Nanobody design against a Hyphomicrobiales helix-turn-helix protein

The target is a helix-turn-helix domain-containing protein from Hyphomicrobiales, with the sequence: MSANGSRPVANTVADVLRRVGISRTKFYQEINAGRLKARKIGSKTIVLETDLQAYLDALPPYDGRAE

The starting nanobody, numbered sequentially rather than by an antibody scheme, is: QVQLQESGGGLVQAGGSLRLSCAASERSSRILSMGWFRQGPGKEREFAAAIRLYSGRTYYADSVKGRFTISRDNDKNTVYLQMNSLKPDDTAVYYCAAAVRVVTSKTATPSNFDYWGQGTQVTVSS

Predicted starting complex, target first:
Amino acid sequence: MSANGSRPVANTVADVLRRVGISRTKFYQEINAGRLKARKIGSKTIVLETDLQAYLDALPPYDGRAE
Amino acid sequence: QVQLQESGGGLVQAGGSLRLSCAASERSSRILSMGWFRQGPGKEREFAAAIRLYSGRTYYADSVKGRFTISRDNDKNTVYLQMNSLKPDDTAVYYCAAAVRVVTSKTATPSNFDYWGQGTQVTVSS
Repeated sequence: MSANGSRPVANTVADVLRRVGISRTKFYQEINAGRLKARKIGSKTIVLETDLQAYLDALPPYDGRAE
Repeated sequence: QVQLQESGGGLVQAGGSLRLSCAASERSSRILSMGWFRQGPGKEREFAAAIRLYSGRTYYADSVKGRFTISRDNDKNTVYLQMNSLKPDDTAVYYCAAAVRVVTSKTATPSNFDYWGQGTQVTVSS
């Protein structure tokens, strides 16, 4: 039992870019499209780990395009 | 707290095949990539194969490309390494590894992986 979940797992924008391997432009496109949920704490944008996981679970399968 | 357990290692004749498995003790929501590294006698640990768990995209070292195939199960808790056309040079301890980030061909290095298995020995005899 935690302070309602032990360690809160919030990702900064930089964390998401590094971890998911997307550009800042793509990140905000995904936010604006409603596919990725973000939250504000004051002026800071964060992505909860659970919201990040939901986003990743909804991604279409890789179709063989090269990186 | 994430524990990786390899299985499937052993002795096999050159030209043969072997399938390694790596099971995570539980699916960590933070793990985005899993892969296999290997360390031959007197050598540095080297990258063999990796997969991005959500997209399924795979990456291979040149030395194994075309012979090894990494895959994952539907629950993304287990990855497999199918090793075909094995050569004596493939003899090594094979380590499963997991990362909290996606990897590319350039970033599939040991330092970018956060969790490691104990290793399983693969010995290819002539």

All structures and effects described here come from computational prediction, and none has been measured.

The first step makes Y54R+R57H in the binder's CDR2, where Y54 rests against the target's L56 and D57, and R57 against its Y62. Predicted affinity falls. The variant cannot be placed reliably, so its contacts are unknown. A charged arginine may suit the leucine surface less well than an aromatic ring, though the histidine could also be responsible.

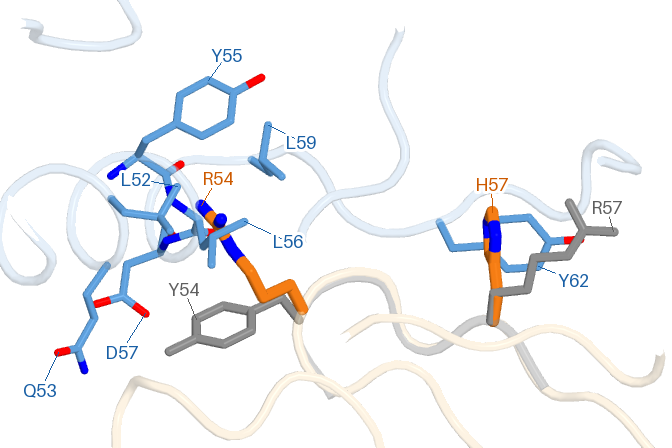
Y54R+R57H overlaid on the baseline pose near target L56, D57 and Y62, with old side chains gray, new ones orange and target residues blue. Dashes in these pictures mark polar contacts in a single prediction; the text counts only contacts that most of the models share.

Next comes R30W+S55D. In CDR1, R30 forms a salt bridge with target E49 and a backbone hydrogen bond to target R19, whose positive charge lies close to its own. In CDR2, S55 pairs backbone to backbone with target Y62. Predicted affinity rises sharply, and this becomes the baseline. In a shifted pose, W30 lies against the target's R7 and P8 and keeps the bond to R19. D55 retains the backbone pairing and now nestles against P61 and Y62, while binder Y54 trades target D57 for L59. The added contact at either site could explain the gain.

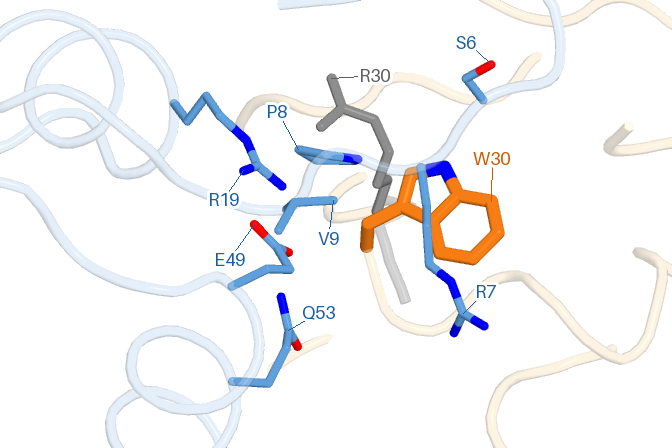
R30W beside target R7, P8, R19 and E49.

S29R+L32M+V100E+R101Y changes both CDR1 and CDR3. The backbone of S29 bonds to target Q53, and L32 touches target R19 and L56. V100 bonds to R19 through its backbone, while R101 leans on R19 near the like charge of target R18. The variant is a better predicted binder and is carried forward. The pose moves again: R29 gains a salt bridge to target D57, E100 forms one to target R7, and Y101 lies against R18 and R19. M32 keeps the leucine's partners, binder V102 reaches target G21, and W30 loses its bond to R19. Better charge matching is the likely benefit, since an acid and a neutral ring now face the target's arginines.

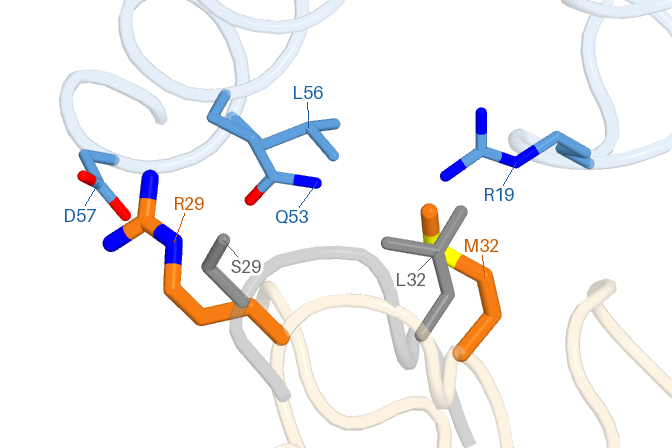
L32M and S29R with target R19, Q53, L56 and D57.

The following step is Y54K+D55L+Y101F. Binder Y54 now touches the target's V20, L56 and L59 and hydrogen-bonds to the V20 backbone. D55 sits at target P61 and Y62, and Y101 at R18 and R19. Predicted affinity decreases steeply, and no dependable pose emerges. As in the first step, a positive side chain replaces a ring on a nonpolar patch, which is a plausible cause but not an isolated one.

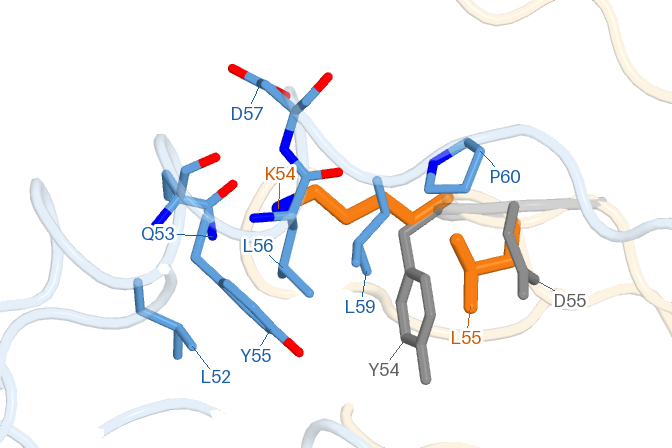
Y54K and D55L overlaid on the baseline pose near target L56, L59 and P60.

Y101F+V102N alters the tyrosine lying on target R18 and R19 and its neighboring valine, which pairs with the R19 backbone and touches target V20 and G21. The pair is predicted to destabilize the complex greatly. F101 keeps the tyrosine's partners, and N102 keeps the backbone pairing. However, N102 now bonds to the V20 backbone, while binder Y54 loses its hold on V20 and bonds to target Q53. Binder M32 also leaves R19. The polar asparagine may be competing with Y54, although the hydroxyl missing from position 101 could matter too.

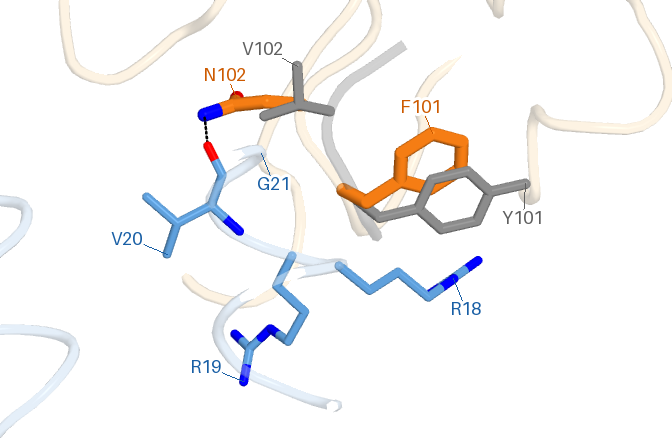
V102N and Y101F along target R18, R19, V20 and G21.

In W30Y+D55S+Y101R+S111E, the outgoing W30 touches the target's R7, P8, R19 and E49, D55 its P61 and Y62, and Y101 its R18 and R19. S111, in CDR3, has no lasting contact. This variant is expected to be a much weaker binder. Its placement is too uncertain to interpret, but returning an arginine to position 101 may restore repulsion from target R18.

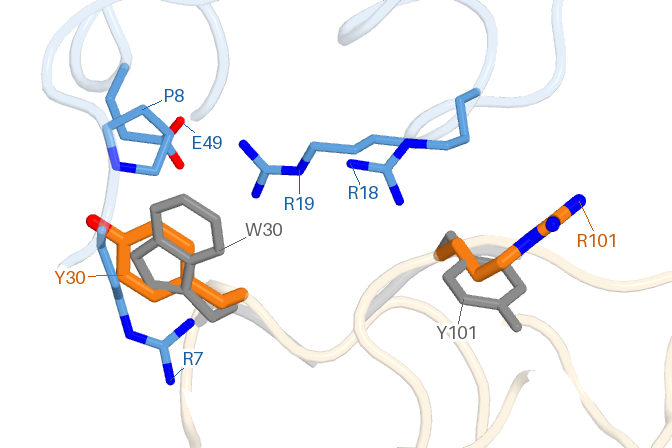
W30Y and Y101R with target R7, P8, R18, R19 and E49.

R29S+W30F+I31L+M32L rewrites a stretch of CDR1. R29 engages target Q53 and D57, W30 covers the patch around target R7 and P8, I31 makes no consistent contact, and M32 touches target R19 and L56. Predicted affinity falls a long way. S29 keeps only the backbone bond to Q53, F30 retains R7 but not P8 or E49, and L32 loses L56. Binder Y54 loses its bond to target V20, and V102 slips off G21. The smaller side chains probably fill the site less well, and new links from binder K76 to D57 and from the F30 and E100 backbones to R19 do not appear to compensate.

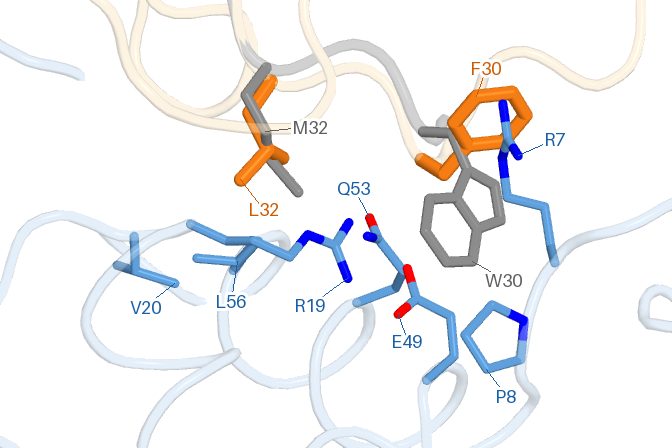
W30F and M32L near target R7, P8, R19, E49 and L56.

W30R+I31L+D114E replaces the same tryptophan, along with I31 and the CDR3 residue D114, neither of which steadily touches the target. Predicted affinity increases, making this the new baseline. R30 forms a salt bridge with target E49, hydrogen-bonds to the P8 backbone, and bonds through its own backbone to R19. Binder E100 gains a backbone bond to R19 and Y101 a hydrogen bond to R18, while L31 and E114 remain out of contact. These polar links seem to outweigh the nearby positive charges of target R7 and R19. The result also suggests that the earlier gain from R30W+S55D owed something to D55, or that the best residue at 30 depends on its neighbors.

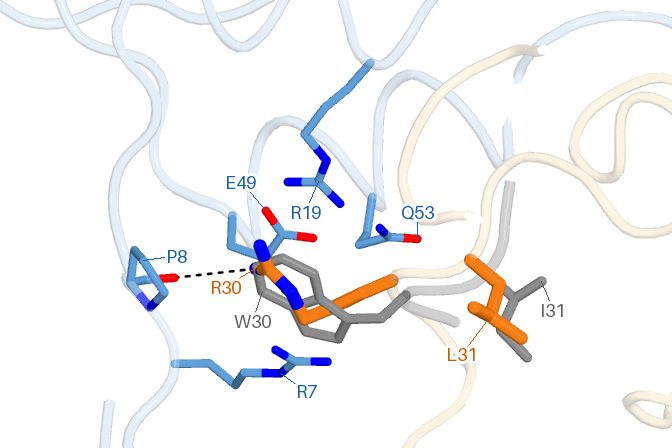
W30R and I31L near target R7, P8, R19 and E49.

R29S+D55S+Y101R restores starting residues at positions that contact target Q53, the P61 and Y62 pair, and the R18 and R19 pair, respectively. The result is a far poorer predicted binder. S29 keeps its backbone bond, but S55 only grazes P61 and Y62, and R101 exchanges a hydrogen bond to R18 for an encounter between like charges. Binder Y54 drifts from target V20 and L59 toward D57. A looser CDR2 and repulsion at CDR3 probably both contribute.

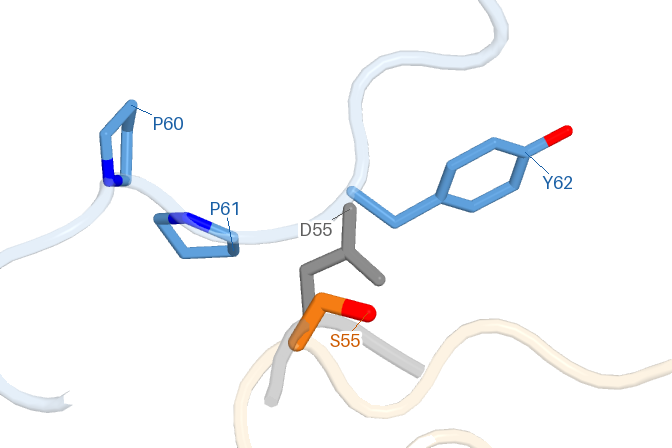
D55S beside target P60, P61 and Y62.

The next step, R30P+E100D, changes the binder residues that form salt bridges with target E49 and R7, both of which also bond to R19 through their backbones. Predicted affinity decreases greatly. P30 touches only target Q53, D100 merely brushes R19, and binder R29 loses its bond to Q53. Proline has no backbone NH and constrains the loop, while aspartate may be too short to reach R7.

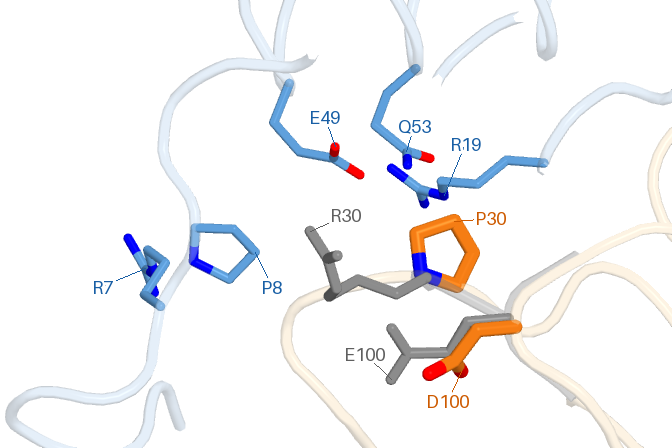
R30P and E100D with target R7, P8, R19, E49 and Q53.

R57Y+E100V swaps out the arginine resting on target Y62 and the glutamate linked to target R7 and R19. These substitutions are predicted to destabilize the complex severely. No trustworthy pose is available. Valine cannot form the salt bridge, which is a likely cost, but the effect of Y57 cannot be separated from it.

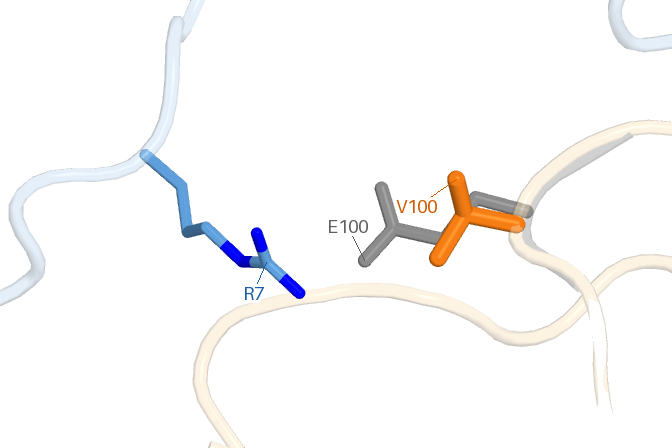
E100V overlaid on the baseline pose next to target R7.

Y54L+G56I+R57V falls entirely within CDR2. Y54 occupies the target's V20, L56 and L59 patch, G56 lightly brushes target Y62, and R57 lies against that same tyrosine. A much weaker binder is expected, and the prediction settles on no clear arrangement. Leucine is nonpolar but cannot supply the hydroxyl bond to V20, and a branched residue in place of glycine may strain the turn.

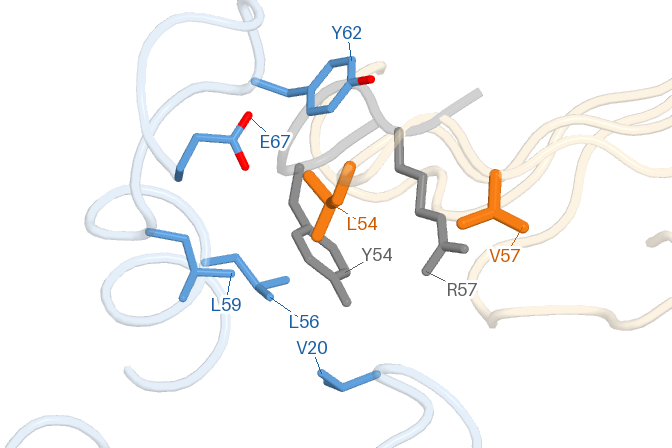
Y54L and R57V near target V20, L56, L59 and Y62.

R52K+E100D+Y101S+V102M combines a CDR2 position that only skims target Y62 with the CDR3 stretch that engages target R7 and R18 through G21. Predicted affinity falls sharply. K52 makes no lasting contact, D100 again lacks the salt bridge to R7, S101 loses R18, and M102 loses G21. Binder Y54 also leaves target V20, and R29 lets go of Q53. The CDR3 backbone bonds to R19 survive, suggesting that they are not enough without well-fitting side chains.

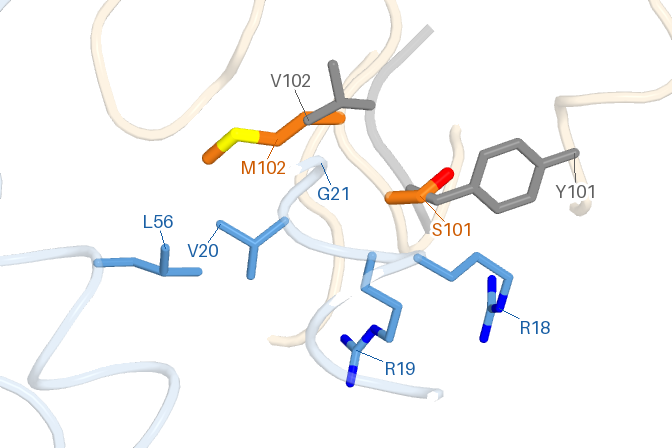
V102M and Y101S with target R18, R19, V20 and G21.

R52Y+R57S replaces the CDR2 arginines beside target Y62, of which R52 is at the margin and R57 in firmer contact. The variant is a much poorer predicted binder. Its position on the target is uncertain, so contacts offer no explanation. Serine may be too small to cover Y62, or the new tyrosine may disturb the loop.

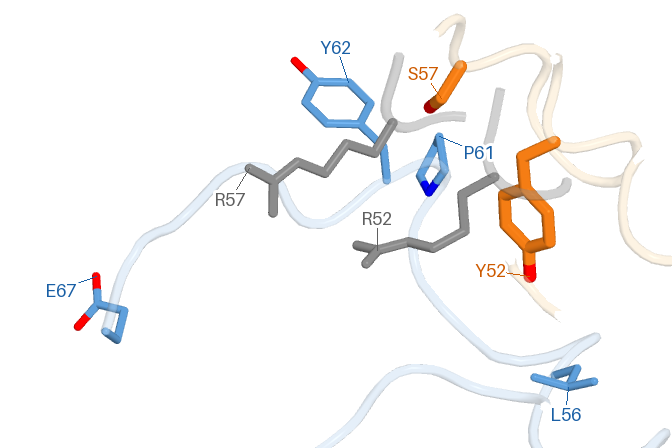
R52Y and R57S near target L56, P61, Y62 and E67.

With Y101V+V102P, the binder changes the tyrosine that bonds to target R18 and lies on R19, and the valine that pairs with the R19 backbone and touches V20 and G21. Predicted affinity decreases markedly. V101 touches only R18, and P102 contacts R19 and V20 without the backbone pairing. Binder R30 and E100 lose their bonds to R19 as well. Proline's missing NH plausibly unravels this network, and the smaller valine may add to the damage.

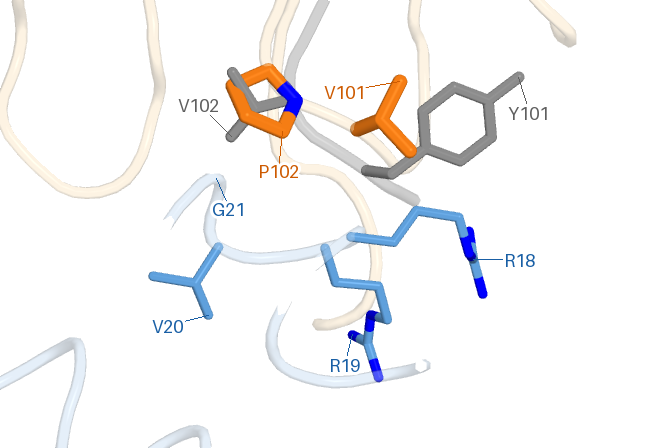
Y101V and V102P along target R18, R19, V20 and G21.

R29Q+E100Y+Y115W alters the residue whose backbone bonds to target Q53, along with E100 and the CDR3 residue Y115, which meet target R7 through a salt bridge and a hydrogen bond. The combination is predicted to destabilize the complex strongly. The variant has no reliable placement. Losing both the acid and the tyrosine hydroxyl that held R7 is a reasonable, unconfirmed explanation.

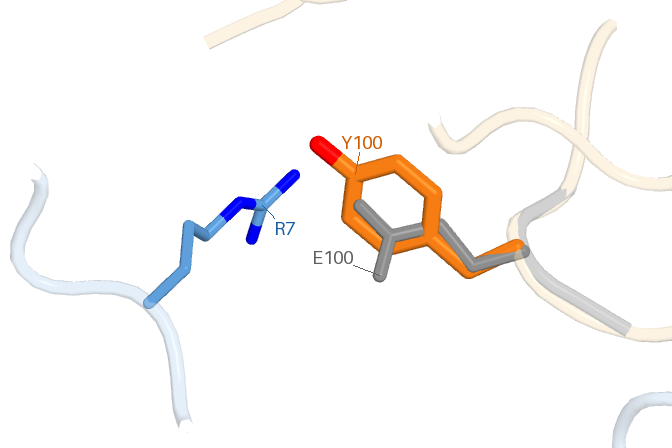
E100Y overlaid on the baseline pose beside target R7.

The best design is the baseline reached with W30R+I31L+D114E. It has a confidently modelled interface and far higher predicted affinity than the start, from which it differs by S29R+I31L+L32M+S55D+V100E+R101Y+D114E. Its sequence is: QVQLQESGGGLVQAGGSLRLSCAASERSRRLMSMGWFRQGPGKEREFAAAIRLYDGRTYYADSVKGRFTISRDNDKNTVYLQMNSLKPDDTAVYYCAAAEYVVTSKTATPSNFEYWGQGTQVTVSS

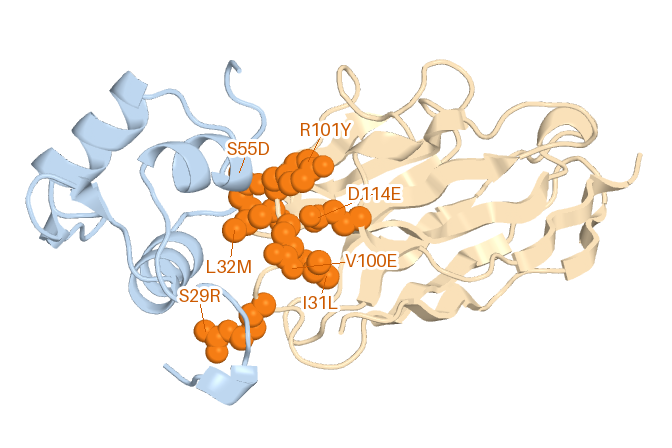
The final complex, with the target pale blue, the binder pale orange and side chains that differ from the start shown as orange spheres.

The predictions favor a binder that surrounds target R19 with backbone hydrogen bonds, here from positions 30, 100 and 102, and complements the neighboring arginines. That means glutamate at 100 and tyrosine at 115 for target R7, tyrosine at 101 for R18 and R19, and a compact nonpolar valine at 102 for V20 and G21. In CDR1 they favor a large side chain at 30, with arginine reaching target E49 and P8 in the best design, supported by R29 at target Q53 and M32 at R19 and L56. In CDR2 they favor tyrosine at 54 on the target's V20, L56 and L59, with D55 and R57 holding the P61 and Y62 loop.

The predictions argue against positive charge at binder positions 54 or 101, proline at 30 or 102, a shorter or uncharged residue at 100, and replacing R57. Every step combines substitutions, so these preferences are inferences from groups of changes, and the value of L31 and E114, which make no steady target contact, remains unknown.